Client: How does a binder cover a patch of leucine and alanine on a helix while accommodating the polar and charged side chains around it? That is the problem at this site on the DUF4219 domain-containing protein from Puccinia striiformis.

The target sequence is: MADYEAQTGKTNIPLLMETNFLQWSLRMLAYLRHLALSKYVLEPPLLGLAGAAAAAVATKHAEVVHILMNHIHETVFKTVVTPDIAEDPHAIWESIQSRFASASVNNKGRVWLRFM

The starting minibinder, 93 residues long, is: SAFPFSEGLSLDTLKRIIKDAINEFNDIVGDESESPEMTQLMLEALEDYVEALIEYLEEVDVDEFGLFTEGEREALIRRLEILLEAIRAAKAQ

Here is the predicted structure of the unmutated complex.
């Protein structure tokens, strides 16, 4: 009981579902900023790196992907993570925003995001 | 932008969005177990979200889409400005 609460009490980020997108997004972004990892979801991957620099970036990408995937509910996972983007935290973040950024909660109108 | 909004949002959807934003504000400021640094970062993210929503409402063409009236738009903006003031006051603490 106590250790269960201690493990969940740090930053309470729920598993992403259609009903909690705002809460999830705000808390996930705050958490990633706290870890100094938010740039890997907000900016496209840097291209053309080689050697140790490429390896360091790949490590950071893997860390962020791991964090994101651990906070996505299984019923939503396949709608936002596809094999072609599964190693790209920016693409996963954009996929989630594109899926849920419209405040039309999975209902009538599909609203296309023009920034893409 | 972290929080893009697209055209065509209905009044009911906007009311739900505002309600959710108010609830999240209350959850953030009411969680005394959270570190001050994380609280500030969450309030900053919410501030950005509310600012983006006000900008959307100021620019959407309500007549073209027939979604709600100018009076309703102004009432929604007024609610969000009150929330934005509350967020900024909480960040200053």
């Amino acid at each position: 009981m106590a250790d269960y609460e201690a493990q969940t009490g740090k930053t309470n980020i729920p598993l992403l579902m259609e009903t909690n997108f705002l809460q999830w997004s705000l808390r996930m972004l705050a958490y990633l900023r706290h870890l100094a990892l938010s740039k890997y979801v907000l900016e496209p991957p840097l291209l053309g790196l080689a050697g140790a620099a490429a390896a360091a970036v790949a490590t950071k990408h893997a860390e962020v992907v791991h964090i994101l995937m651990n906070h996505i509910h299984e019923t939503v996972f396949k709608t936002v993570v596809t094999p072609d983007i599964a190693e790209d935290p920016h693409a996963i973040w954009e996929s989630i925003q594109s899926r849920f950024a419209s405040a039309s909660v999975n209902n009538k109108g599909r609203v296309w995001l023009r920034f893409m | 932008s972290a929080f893009p909004f697209s055209e065509g949002l209905s009044l009911d959807t906007l009311k739900r969005i505002i309600k959710d934003a108010i609830n999240e504000f209350n959850d953030i400021v009411g969680d005394e177990s959270e570190s001050p640094e994380m609280t500030q970062l969450m309030l900053e993210a919410l501030e950005d979200y509310v600012e983006a929503l006000i900008e959307y409402l100021e620019e959407v063409d309500v007549d073209e889409f027939g979604l709600f009236t100018e009076g309703e738009r102004e009432a929604l903006i007024r609610r969000l400005e009150i929330l934005l003031e509350a967020i900024r006051a909480a960040k200053a603490q």

Consultant: The structures and binding outcomes here are model predictions, so experiments might disagree. Initially, the binder's second helix lays Met38, Leu41, Met42, Ala45, Leu46 and Tyr49 along the target helix, between its Leu22 and His34. The binder's first helix and N-terminal loop add further contacts. Each trial modifies the best design so far, the incumbent, and is judged against it.

Client: Were the binder to carry p.Glu24Asp + p.Leu46Ile, how would it fare?

Consultant: Likely worse than the starting design, which stays. Binder Glu24 hydrogen-bonds to target Gln23 and forms a salt bridge with Arg27, while binder Leu46 rests against target Leu26. The variant has no reliable predicted placement, so its contacts are unknown, and neither substitution can be blamed alone.

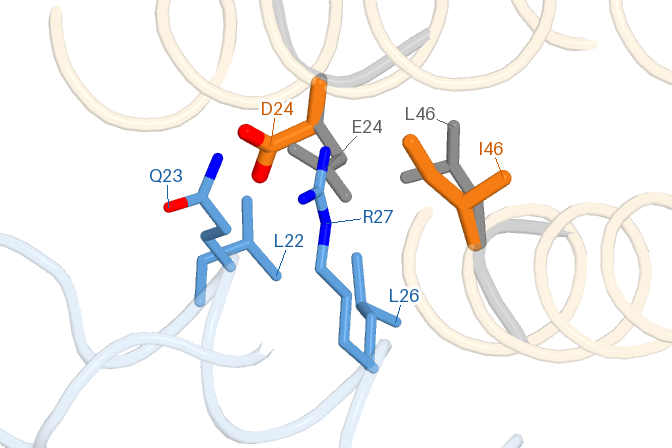
The p.Glu24Asp + p.Leu46Ile variant is overlaid on the earlier pose, with old side chains gray, new ones orange, and target Gln23, Leu26 and Arg27 blue. These views use one predicted model apiece and draw its polar contacts as dashes; the text counts only contacts that most of the models share.

Client: Any binding penalty from p.Met38Asn + p.Leu41Met?

Consultant: Yes, a penalty is predicted. Both original second-helix residues lie against target Ala30 and His34, and Met38 also reaches target Thr11 and Tyr31. A short, polar asparagine may cover that surface poorly, but the substitutions come together and the new pose is uncertain.

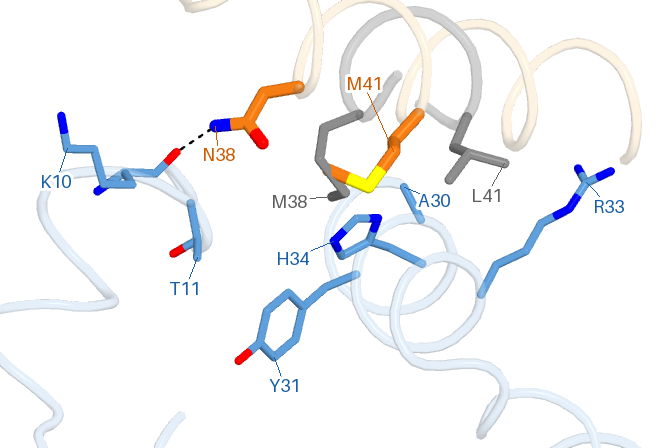
The p.Met38Asn + p.Leu41Met pair appears with target Thr11, Ala30, Tyr31 and His34.

Client: What is the expected binding outcome of p.Asp20Met + p.Glu34Tyr?

Consultant: Likely impaired relative to the incumbent. Binder Asp20, in the first helix, only grazes target Leu22, and loop residue Glu34 only brushes target Lys10 and Thr11. Such slight contacts don't explain the loss, and the variant cannot be placed with confidence.

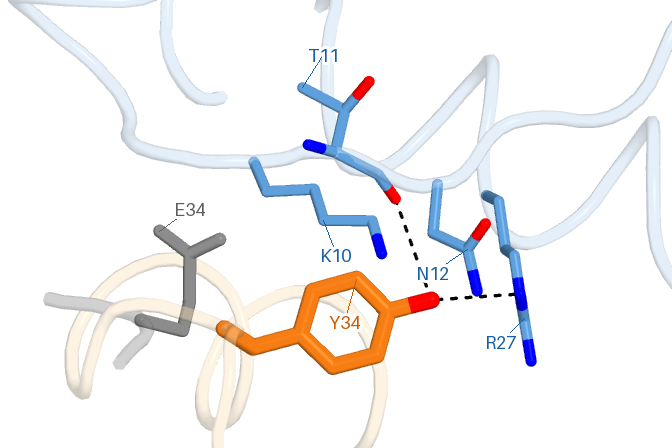
The p.Glu34Tyr substitution is shown with target Lys10, Thr11, Asn12 and Arg27.

Client: Would p.Leu41Phe strengthen the binder's grip?

Consultant: No, the predicted grip weakens. Binder Leu41 fits against target Ala30 and His34, where a larger, rigid ring may be hard to accommodate. That is only an inference, since no dependable pose emerges.

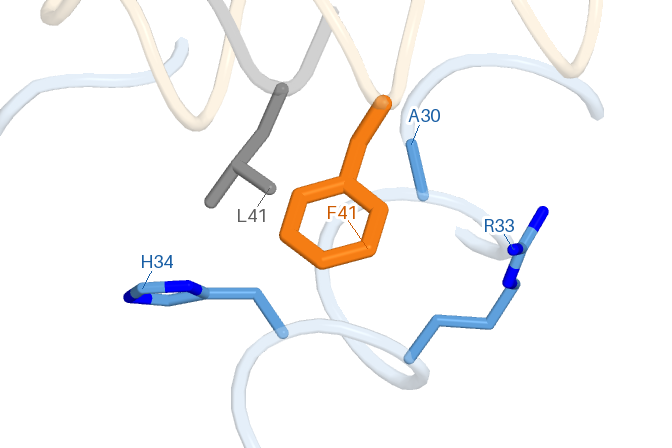
The p.Leu41Phe substitution is drawn beside target Ala30, Arg33 and His34.

Client: How would a binder carrying p.Glu24Gln fare?

Consultant: Likely far better, and it becomes the incumbent. Glutamine keeps glutamate's length without its charge. It gives up the hydrogen bond to target Gln23 and the salt bridge to Arg27, settling instead against target Leu22, Gln23 and Leu26. The binder shifts, and its Asp20 now meets target Leu22 more fully. A neutral amide is plausibly cheaper to bury beside leucines than a carboxylate.

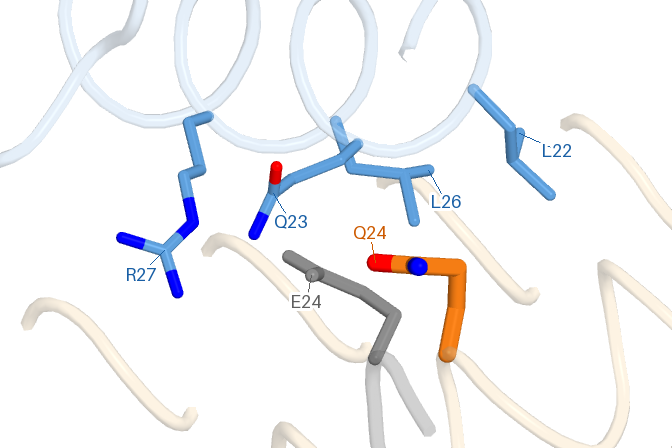
The p.Glu24Gln substitution appears among target Leu22, Gln23, Leu26 and Arg27.

Client: Does p.Pro4Val carry a binding penalty?

Consultant: None; it's a predicted bonus, and valine is carried forward. Both residues contact target Gln97 from the binder's N-terminal loop. Releasing proline's backbone constraint may help the loop settle, though the unchanged contact doesn't establish why.

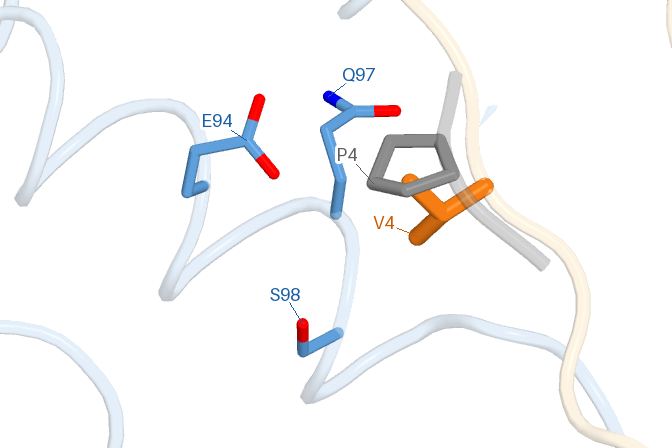
The p.Pro4Val substitution is shown with target Glu94, Gln97 and Ser98.

Client: What should I expect from p.Asp27Glu?

Consultant: Binding is likely comparable, so the incumbent stays. Binder Asp27, in the first helix, has no persistent partner, whereas the longer glutamate hydrogen-bonds to target Gln23 and pairs with target Arg27. The cost of shedding water and immobilizing a flexible side chain may cancel those gains.

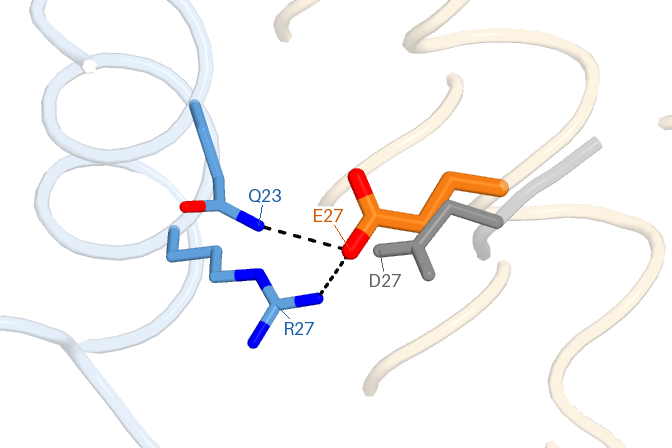
The p.Asp27Glu substitution appears with target Gln23 and Arg27.

Client: Would p.Met42Ile + p.Ala86Gln tighten the hold on the target?

Consultant: Yes, modelled binding strengthens, and both substitutions join the incumbent. Binder residue 42 lies against target Arg27 and Ala30 before and after, while residue 86, in the third helix, has no lasting target contact in either form. The contacts leave the gain unexplained, and neither substitution earns individual credit.

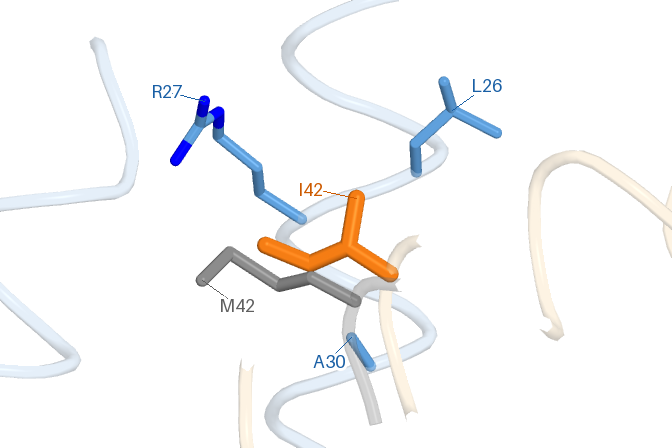
The p.Met42Ile substitution is drawn with target Leu26, Arg27 and Ala30.

Client: Were the binder to carry p.Ala2Ile + p.Thr13Tyr, how would it compare?

Consultant: Likely worse than the incumbent. The backbone of binder Ala2 hydrogen-bonds to target Trp93; isoleucine trades that for contact with target Leu42. In the first helix, Tyr13 skims target Phe100 and Ala101, where threonine has no steady partner. Binder Ser6 and Leu9 also lose their packing against target Ala101 and Ser102, suggesting that one or both bulkier residues unseat the loop.

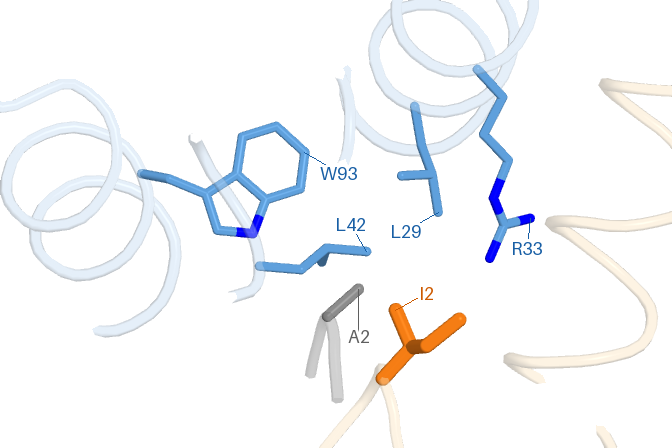
The p.Ala2Ile substitution appears with target Leu29, Arg33, Leu42 and Trp93.

Client: Any penalty from p.Gln24Leu?

Consultant: Yes, computed binding suffers. Leucine keeps contact with target Leu22 and Gln23 but misses Leu26. Binder Asp20 also loses its packing against target Leu22, as does binder Ser6 against target Ala101. Removing charge is apparently not the whole story here; glutamine's reach or polar tip probably matters too.

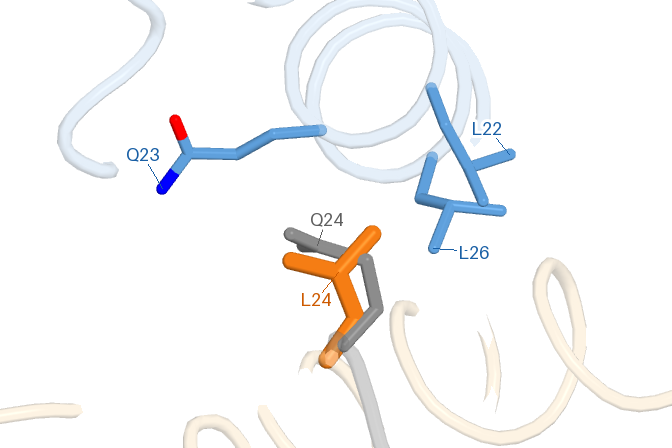
The p.Gln24Leu substitution is shown beside target Leu22, Gln23 and Leu26.

Client: Give me the expected outcome of p.Leu9Met.

Consultant: Likely comparable to the incumbent, which keeps its leucine. Either side chain rests against target Ser102 from the binder's N-terminal loop. That contact seems indifferent to whether a nonpolar residue of this size is branched.

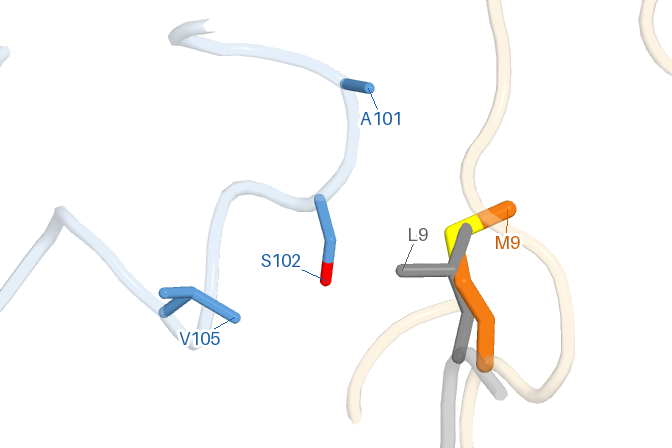
The p.Leu9Met substitution appears with target Ala101, Ser102 and Val105.

Client: Would p.Ser6Gly + p.Ile28Arg strengthen the grip?

Consultant: No, it is predicted to weaken. Binder Ser6 nestles against target Ala101 with a hydrogen bond between their backbones, while glycine retains only a glancing touch. In the first helix, Ile28 hardly meets target Arg27, and its replacement puts a positive charge near that arginine. Binder Ile42 also loses contact with target Arg27. A floppier loop, charge repulsion or both could be responsible.

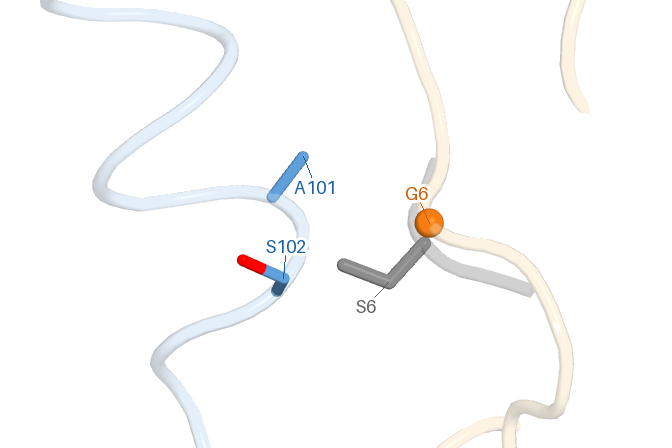
The p.Ser6Gly substitution is drawn beside target Ala101 and Ser102.

Client: How would the binder fare with p.Phe5Ala + p.Tyr49Ile?

Consultant: Likely far worse than the incumbent. The pose changes: binder residue 49 leaves target Leu22 for Met116, and loop residue 5 brushes target Asn107 instead of Ala101. Binder Ala2, Phe3 and Val4 lose their respective contacts with target Trp93, Leu29 and Gln97. One or both aromatic rings may help set the binder's orientation, but this trial cannot separate them.

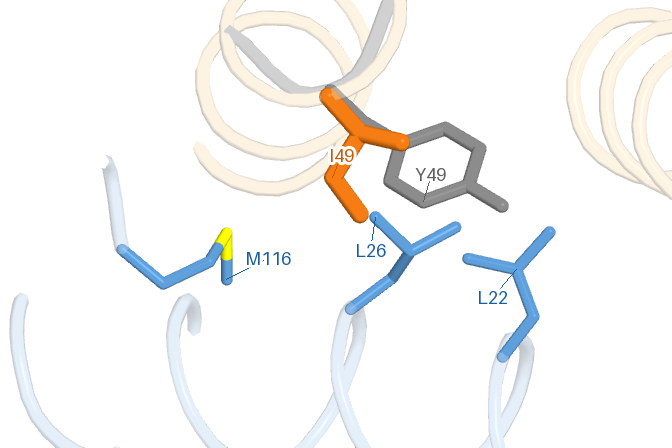
The p.Tyr49Ile substitution appears with target Leu22, Leu26 and Met116, with the old binder overlaid on the new pose.

Client: Is there a binding cost to p.Arg16Tyr?

Consultant: None is predicted, and no bonus either, so arginine stays. Binder Arg16, in the first helix, leans on target Ser104 but sits near the positively charged target Arg110. Tyrosine removes both the packing and the like-charge approach, merely grazing target Val111. The two effects may offset each other.

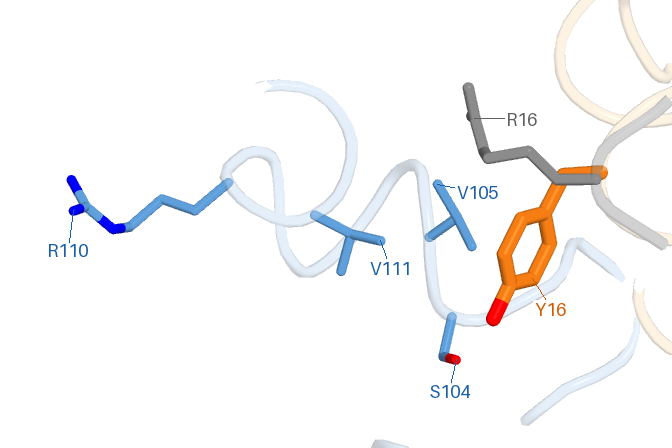
The p.Arg16Tyr substitution is shown with target Ser104, Arg110 and Val111.

Client: What outcome is expected for p.Asp20Glu?

Consultant: Likely comparable binding, leaving the incumbent in place. Both acidic side chains lie against target Leu22. The additional methylene preserves the charge and finds no new partner, which may be why it matters so little.

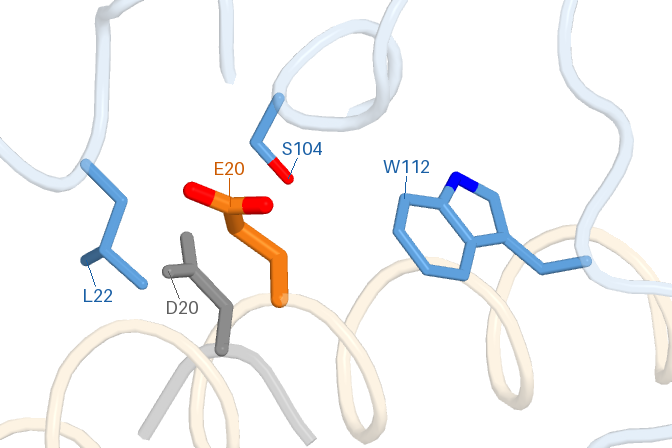
The p.Asp20Glu substitution appears with target Leu22, Ser104 and Trp112.

Client: Would p.Ile42Tyr give a firmer grip?

Consultant: No, predicted binding stays roughly where it is, and isoleucine is retained. Tyrosine covers the same target residues, Arg27 and Ala30. This position seems to have room for a ring without rewarding the extra bulk.

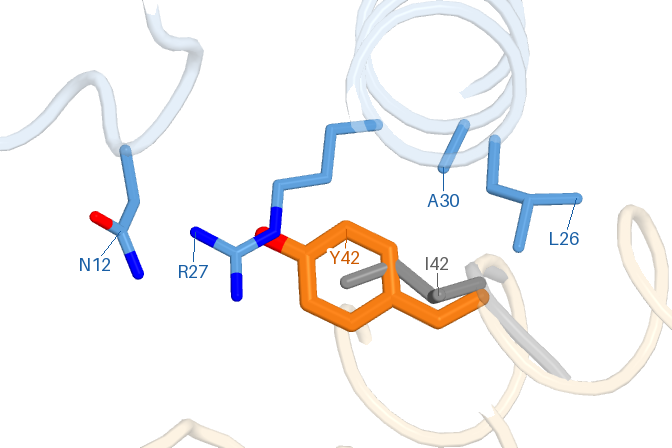
The p.Ile42Tyr substitution is drawn with target Asn12, Leu26, Arg27 and Ala30.

Client: Were the binder to carry p.Thr13Val + p.Ile42Met, how would it do?

Consultant: Likely on par with the incumbent, which stays. Binder residue 13 has no stable target contact either way, and the restored Met42 still meets target Arg27 and Ala30. This cautions against crediting isoleucine alone for the earlier gain, although the accompanying valine prevents a clean comparison.

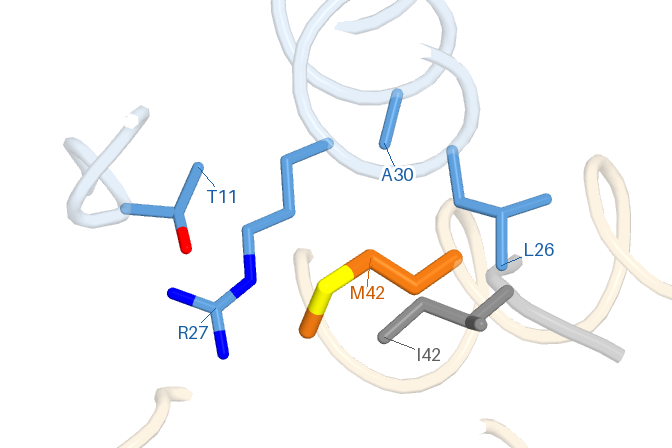
The p.Ile42Met substitution appears with target Thr11, Leu26, Arg27 and Ala30.

Client: Any binding penalty from p.Ala45Asp?

Consultant: Yes, a large predicted penalty. Binder Ala45, in the second helix, sits against target Leu26 and Leu29. Aspartate keeps those neighbors, hydrogen-bonds to the backbone of target Ala30 and forms a salt bridge with target Arg33, which binder Leu41 and Glu44 now engage too. But the binder shifts, losing Ala2's hydrogen bond and the packing of Val4 and Ser6. Placing a charge against leucines and displacing the loop probably cost more than the new bonds repay.

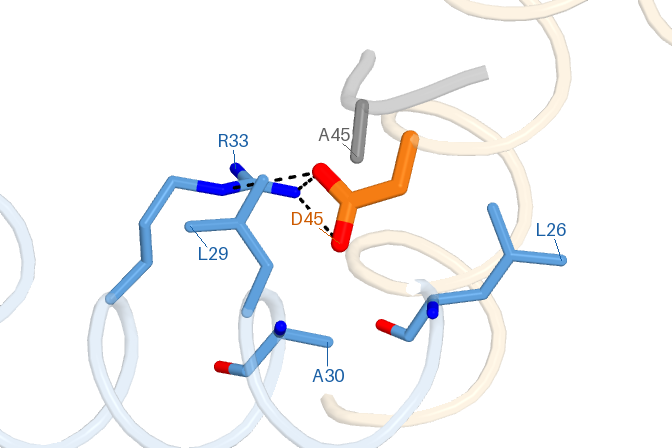
The p.Ala45Asp substitution is shown among target Leu26, Leu29, Ala30 and Arg33.

Client: Which design comes out best overall?

Consultant: The one carrying p.Pro4Val + p.Glu24Gln + p.Met42Ile + p.Ala86Gln. It is predicted to bind far better than the starting design, and its interface is modelled with confidence.

Its sequence is: SAFVFSEGLSLDTLKRIIKDAINQFNDIVGDESESPEMTQLILEALEDYVEALIEYLEEVDVDEFGLFTEGEREALIRRLEILLEQIRAAKAQ

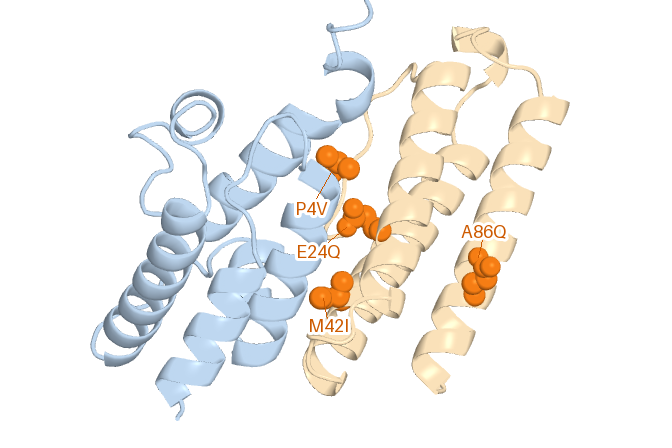
The final complex shows the target in pale blue and the binder in pale orange, with side chains that differ from the start as orange spheres.

Client: So what does this target want from a binder?

Consultant: The predictions favor a largely nonpolar second-helix face: Met38 and Leu41 against target Ala30 and His34, small Ala45 against target Leu26 and Leu29, and Leu46 and Tyr49 over target Leu26 and Leu22. Binder position 42 accepts isoleucine, methionine or tyrosine. The clearest gain comes at binder position 24, where neutral glutamine outperforms both glutamate and leucine. Around this patch, binder Glu34, Glu37 and Asp48 make polar contacts with target Arg27, His34 and Arg33, respectively.

They also favor a seated N-terminal loop, with Phe3 on target Leu29, Val4 on target Gln97, and backbone hydrogen bonds from Ala2 and Ser6 to target Trp93 and Ala101. Binder positions 9, 16 and 20 allow some variation.

On the binder, the predictions argue against a carboxylate at 24 or 45, phenylalanine at 41, removing the rings at 5 and 49 together, and substitutions that dislodge the loop. An added salt bridge alone is no reason to expect tighter binding.